Scientist: The target is a Clp R domain-containing protein from Burkholderia: MMLVDLAPLMNRLNAYTRRALGKGIGQCVAYGQYEISVEHLLVNLLDDDQADIPLLLHGRNVDAALVRHAIRQSIETRRTGNVGRPAFSPLLYDLLQDAWLIASVNLNESCIRSGAIMLALVARWNYYSLGKYAPTLGKLDRNLMRREFRQIRDVSIEAHLHVCVAG

The starting binder is a nanobody: EVQLVESGGGLVQAGGSLRLSCVASGITISDDYLAWYRQPPGNERDWVATIGEDRTNYADSVKGRFTVSRDNAKNTLYLQMNSLEPEDTATYYCWDYFYEIWGQGTLVTVSS

Computed backbone of the complex, before any changes:
């Protein structure tokens, strides 16, 4: 559930993460689906192989393309026929809040970069793993992922995205 | 304060045109996924159009007649409505999916 106001939280997304969420919203609307989900966000965070999550997966010998494919299949099986406005899923709100806590406290980042979202997923995998779309992601160790983030932090395209939409 | 404000509504003859504006304040709506909805008298809000980074989508009832666009420099969303019909009579609202906020609405009345 939301523990903080939505607008300030959304303003902490870096440009890459905000764009990925926007694409996920658009996909959900175009498919006539009811909820904008973690899967809708995650599939779009995997779009650029030079961003945090694909680099993290590569460093852990996980094929980002196979993960992307599994997530797309999960999205395609979701209920359709929504003629109204879709809503953000509760898990998506929780994930963004967890990611902000990780980014700000553990990573000393001023914006939510997609690596922080991946760390949040791994840290609370049992809570977030409703899609069952990536069994190999469930094997990722939280401490190894933190170490891998330090390896990719400065080479990722997100290293240069220091300005979020914020006051 | 954070708000969306619609304007440009009014009374127009069937076959006419109107352009609606939705101005954001307290937030920047650049590149947001945004939508227009409308509420005919005595009815629920119906989806009209959406605009995102790369695509636009329209309800079948308005396709070809309405065009959504935005001007990021003015922090404004637009709806160009051509070939208006009496069935288009409604209060028109803008919606921002990222912030989950509505505007106050602007009334469009199309007379025959």
């Amino acid at each position: 559930m939301m523990l903080v106001d939505l607008a300030p939280l959304m303003n902490r997304l870096n440009a890459y993460t905000r764009r990925a969420l926007g694409k996920g919203i658009g996909q959900c609307v175009a498919y006539g689906q009811y909820e904008i989900s973690v899967e809708h966000l995650l599939v779009n965070l995997l779009d650029d192989d030079q961003a945090d999550i694909p680099l993290l997966l590569h460093g852990r010998n996980v094929d980002a393309a196979l993960v992307r494919h599994a997530i797309r299949q999960s999205i395609e099986t979701r209920r359709t026929g929504n003629v109204g406005r879709p809503a953000f899923s509760p898990l998506l709100y929780d994930l963004l809040q967890d990611a902000w806590l990780i980014a700000s406290v553990n990573l000393n980042e001023s914006c939510i970069r997609s690596g922080a979202i991946m760390l949040a997923l791994v840290a609370r995998w049992n809570y977030y793993s409703l899609g069952k779309y990536a069994p190999t992601l469930g094997k990722l160790d939280r401490n190894l992922m933190r170490r891998e983030f330090r390896q990719i932090r400065d080479v990722s395209i997100e290293a240069h995205l220091h300005v979020c939409v914020a006051g | 304060e954070v708000q969306l404000v619609e304007s440009g509504g009014g009374l127009v003859q069937a076959g006419g045109s109107l352009r609606l504006s939705c101005v954001a304040s307290g937030i920047t709506i650049s590149d947001d996924y945004l939508a227009w909805y409308r509420q005919p008298p005595g009815n629920e809000r119906d989806w009209v159009a959406t605009i995102g980074e790369d695509r636009t989508n329209y309800a079948d009832s308005v396709k070809g007649r309405f065009t959504v666009s935005r001007d990021n420099a003015k922090n404004t969303l637009y709806l160009q409505m051509n070939s208006l019909e009496p069935e288009d009579t409604a209060t028109y609202y803008c919606w921002d999916y990222f912030y989950e906020i509505w505007g106050q609405g602007t009334l469009v009345t199309v007379s025959s």

How does it sit?

Colleague: All structures and binding outcomes here are computed rather than measured. Numbering is sequential along each chain, without an antibody scheme.

In the binder's CDR3, Y97 and F98 lie along the target helix around I25, Y99 and E100 reach the helix bearing L6 and M10, and W95 joins framework W102 against the target's loop residue R85. From the other CDRs, Y33 and R55 rest on target G26, while D32 and E53 form salt bridges with target R18 and R19.

Scientist: How does predicted affinity respond to Y99D in the first round?

Colleague: It falls. Binder Y99 touches target A7 and M10 and hydrogen-bonds to N11 and R18, whereas the aspartate variant has no reliable pose. A short, charged side chain probably cannot replace the ring on this partly nonpolar patch.

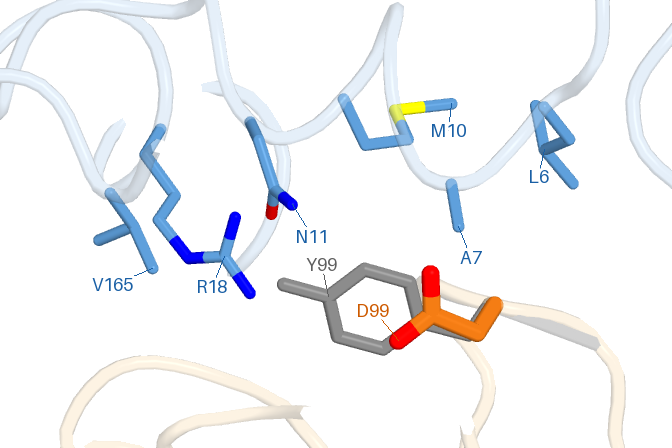
Y99D laid onto the earlier pose, with the old side chain gray, the new one orange and target residues, including M10, N11 and R18, blue. Only one of the repeated predictions is pictured each time, with dashes for its possible hydrogen bonds; the discussion ignores those that don't recur across predictions.

Scientist: Could Y99F give a tighter hold?

Colleague: No, the predicted hold is looser, and the binder's placement is uncertain. Phenylalanine keeps the ring but lacks the hydroxyl, suggesting that tyrosine's polar tip matters near target N11 and R18.

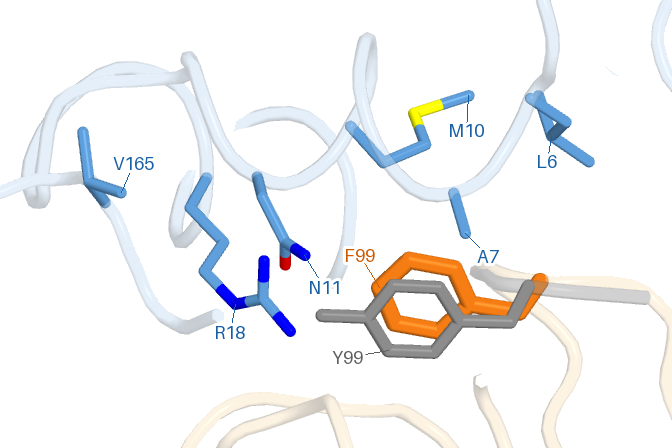
Y99F beside target A7, M10, N11 and R18.

Scientist: Is E53D likely to make the binder stickier?

Colleague: No, predicted binding is about the same, so E53 stays. Aspartate keeps the salt bridge to target R19 but loses glutamate's packing against it. That packing apparently adds little.

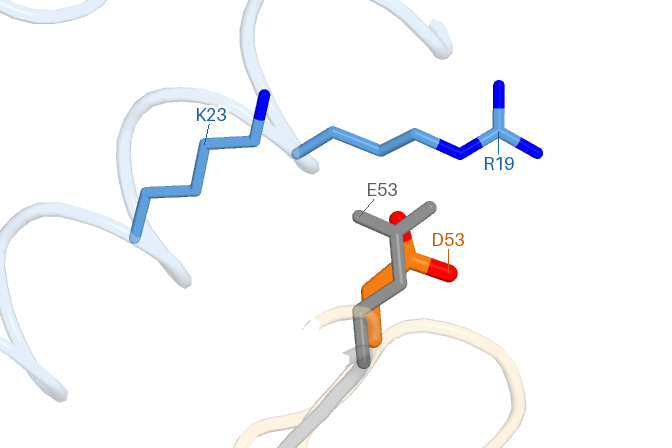
E53D with target R19 and K23.

Scientist: Does the Y97V variant bind more tightly than the current lead?

Colleague: No, modelled binding is far weaker. Binder Y97 spans target I25, V29 and P86, and with valine no dependable pose emerges. Although hydrophobic, valine is probably too short to cover this surface between helix and loop.

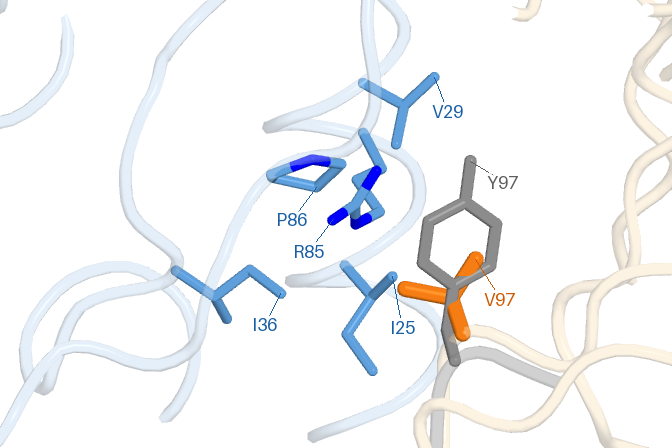
Y97V near target I25, V29 and P86.

Scientist: Does W95E weaken or strengthen the grip?

Colleague: Neither, the predicted grip is essentially unchanged, and W95 stays. Tryptophan lies against target R85; glutamate keeps that contact and adds a salt bridge. Binder Y33 gains target V29 and binder Y97 gains R85, while binder E53 stops packing against R19. Charge pairing may compensate for losing the aromatic face.

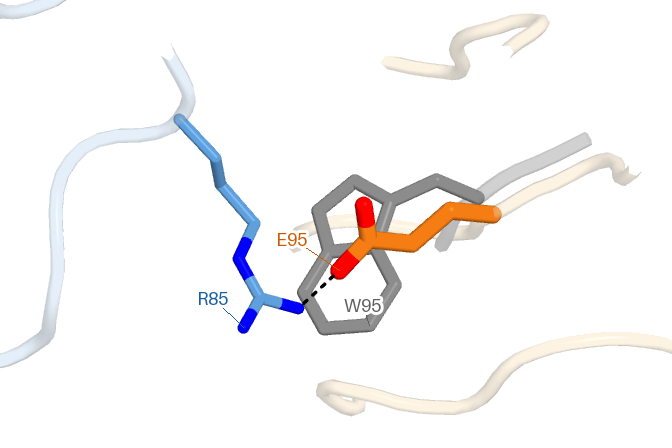
W95E beside target R85.

Scientist: What happens to predicted affinity with E100D?

Colleague: It drops sharply. Binder E100 touches target L6 and hydrogen-bonds to target Y93, but the variant cannot be placed with confidence. The charge is the same, so shorter reach is a plausible cause.

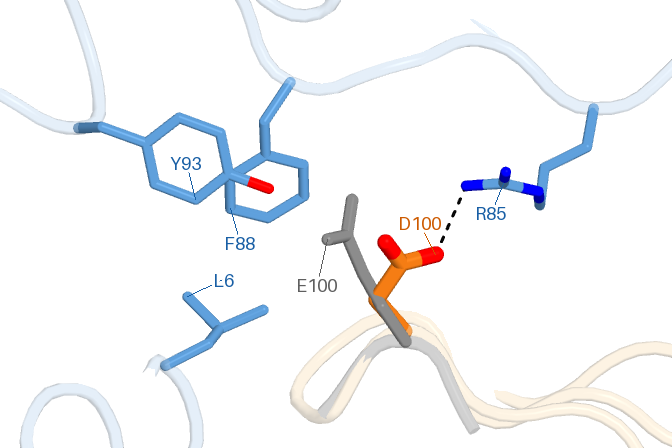
E100D among target L6, R85, F88 and Y93.

Scientist: Could W95Q tighten the hold?

Colleague: No, the computed hold is looser. Like tryptophan, glutamine rests against target R85, and it adds a hydrogen bond. Binder Y37 and D54 also gain target G84 and K23, respectively, so the contacts alone do not explain the decline. Perhaps arginine prefers an aromatic face or a negative charge to a neutral amide.

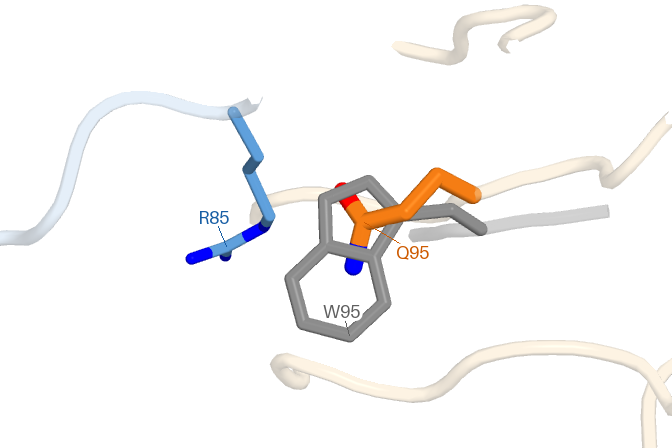
W95Q beside target R85.

Scientist: Is Y33K likely to make it stickier?

Colleague: No, it is predicted to be far less sticky, with no trustworthy pose. Binder Y33 covers target I25 and G26. Glycine leaves a flat spot on the helix that may suit a ring better than a flexible, charged lysine.

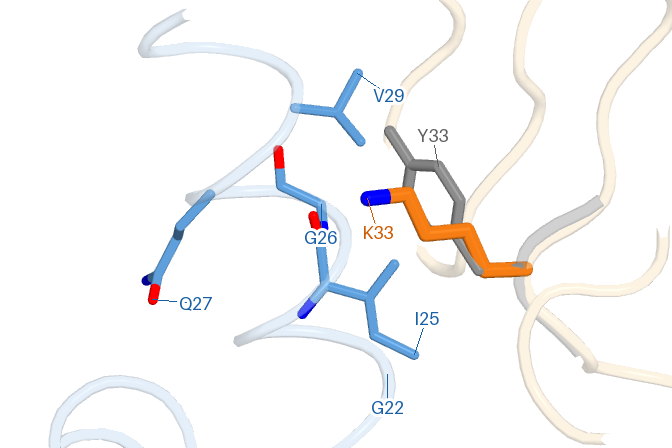
Y33K laid onto the earlier pose, near target G22, I25, G26 and V29.

Scientist: Does the D32E variant bind more tightly than the current lead?

Colleague: Yes, it is predicted to, and it replaces the starting design as the lead. Both acids form a salt bridge with target R18. Binder Y37 now meets target G84, and binder W47 makes a backbone-to-backbone hydrogen bond with target V83, while binder Y99 loses its bond to R18. The longer acid may preserve the bridge while letting the framework settle against the loop.

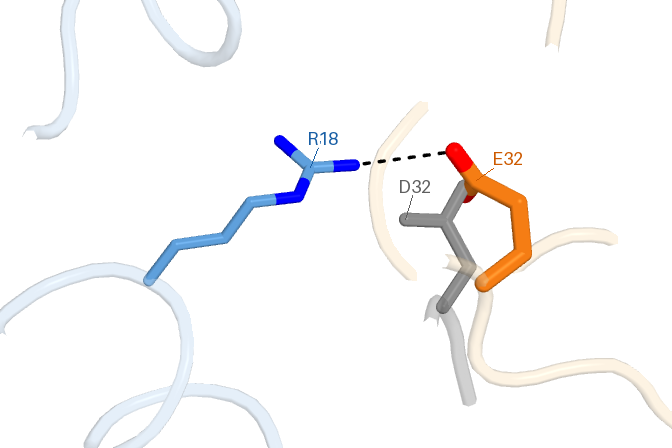
D32E with target R18.

Scientist: Does T50W weaken or strengthen the grip?

Colleague: Neither, the modelled grip is similar, so T50 stays. Threonine only grazes target V29, whereas tryptophan covers V29 and A30. Binder F98 and Y99 gain target M10, and Y99 regains its bond to R18. However, binder Y37 loses target G84, and binder W47 loses V29 and V83. The gains and losses seem to cancel.

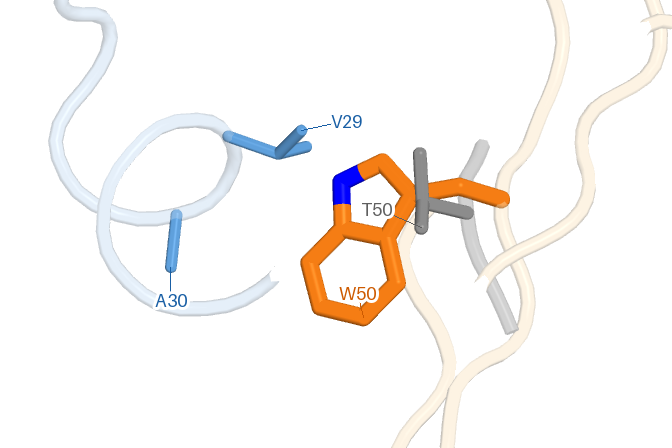
T50W beside target V29 and A30.

Scientist: Describe the effect of E100M on predicted affinity.

Colleague: It rises greatly, and the change joins D32E in the current lead. Going into this round, binder E100 touches target L6 and F88; methionine keeps both and adds A7 and M10. A flexible, nonpolar chain probably suits this hydrophobic patch better than an acid. Elsewhere, binder N57 gains target A30, binder Y33 leaves I25 and G26, and binder Y97 leaves P86.

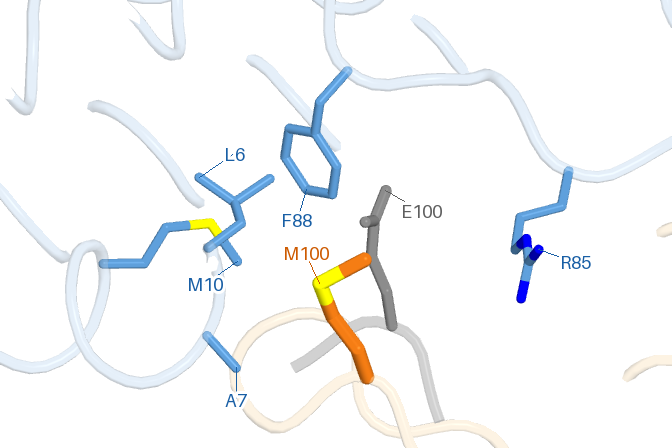
M100 replacing E100 among target L6, A7, M10 and F88.

Scientist: Could M100Y give a tighter hold?

Colleague: No, the expected hold is much looser. Methionine nestles among target L6, A7, M10 and F88, while tyrosine yields no reliable pose. The site may not accommodate a broad, rigid ring with a polar tip.

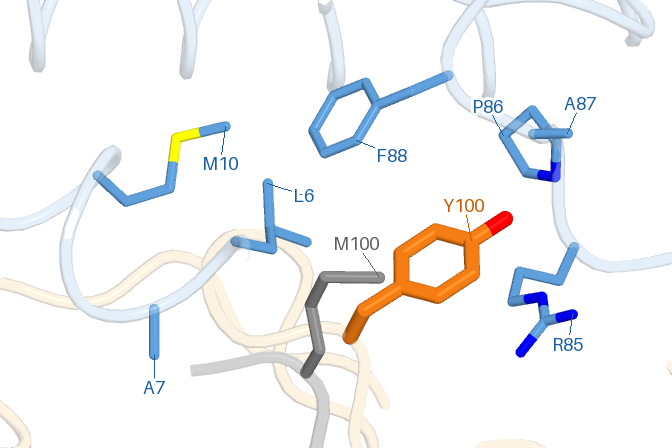
M100Y near target L6, A7, M10 and F88.

Scientist: Is N57Y likely to make the binder stickier?

Colleague: Yes, much stickier by prediction, and the change is carried forward. In CDR2, asparagine touches target A30, and tyrosine extends that contact to G26. Asparagine's amide may be poorly suited to this small nonpolar surface.

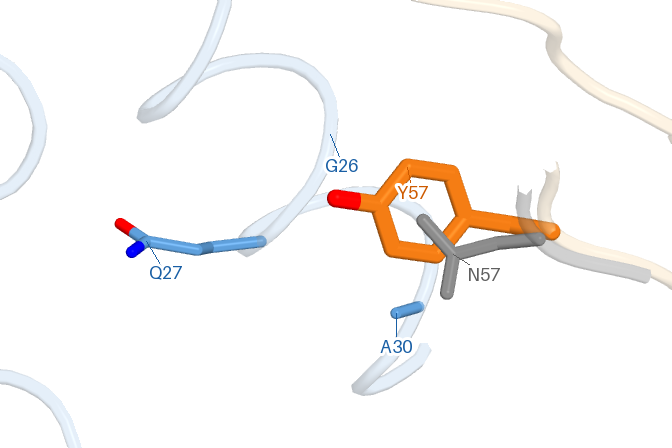
N57Y beside target G26, Q27 and A30.

Scientist: Does the Y57S variant bind more tightly than the current lead?

Colleague: No, predicted binding is essentially unchanged, so Y57 stays. Serine keeps target A30 and loses G26, which binder Y33 picks up. Binder D31 gains a backbone hydrogen bond to target R18, and binder D54 meets K23. The ring therefore seems dispensable: the previous round's gain may come from removing asparagine, or these new contacts may compensate.

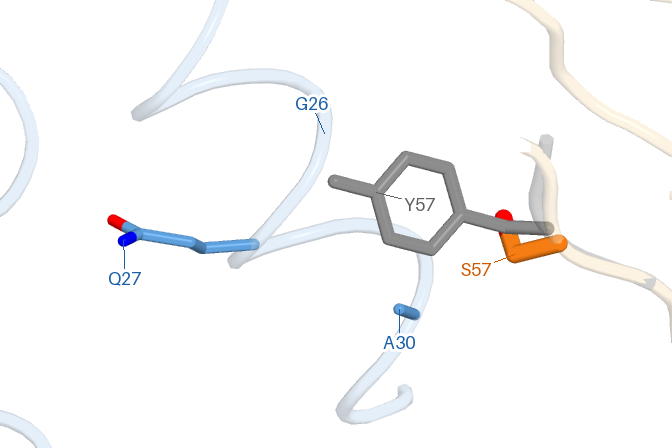
Y57S beside target G26, Q27 and A30.

Scientist: Does F98I weaken or strengthen the grip?

Colleague: It greatly weakens the predicted grip and leaves the pose uncertain. Binder F98 sits between two helices, against target M10, R18, L21, G22 and I25. Smaller, branched isoleucine probably cannot fill that space as a flat ring does.

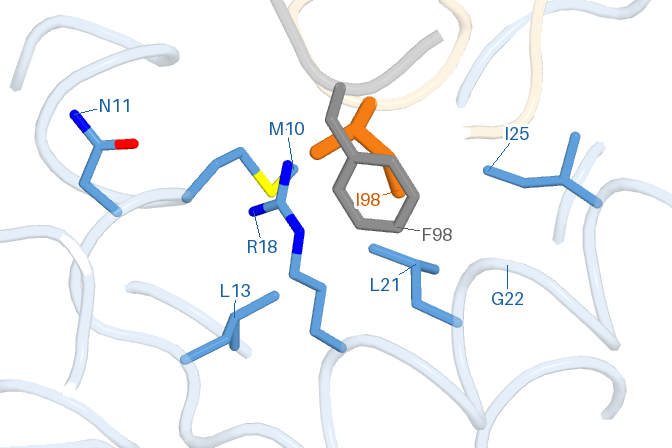
F98I among target M10, R18, L21, G22 and I25.

Scientist: Which design is best overall?

Colleague: The one carrying D32E, N57Y and E100M, predicted to bind far better than the start, with a confidently modelled interface: EVQLVESGGGLVQAGGSLRLSCVASGITISDEYLAWYRQPPGNERDWVATIGEDRTYYADSVKGRFTVSRDNAKNTLYLQMNSLEPEDTATYYCWDYFYMIWGQGTLVTVSS

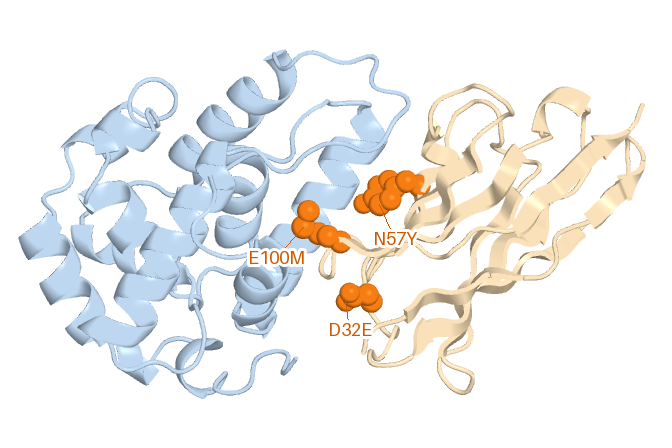
The whole final complex, with the target pale blue, the binder pale orange and the D32E, N57Y and E100M side chains as orange spheres.

Scientist: What does this target want from a binder?

Colleague: The predictions favor a closely fitted hydrophobic CDR3: Y97 over target I25 and V29, F98 between the helices, and flexible M100 against target L6, A7, M10 and F88. They also favor keeping binder Y33, which ends up by target G22 and K23, and binder Y99, which ends up against N11 and V165 without its original hydrogen bonds.

Around that core, they favor glutamate at binder position 32 for target R18, tryptophan or glutamate at 95 for R85, and tyrosine or serine at 57 by A30. Either acid serves at 53.

They disfavor aspartate or phenylalanine at 99, small branched residues at 97 and 98, lysine at 33, glutamine at 95, and acids or tyrosine at 100. Extra contacts alone do not reliably improve predicted binding; side chains seem to need the reach and shape that fit their site.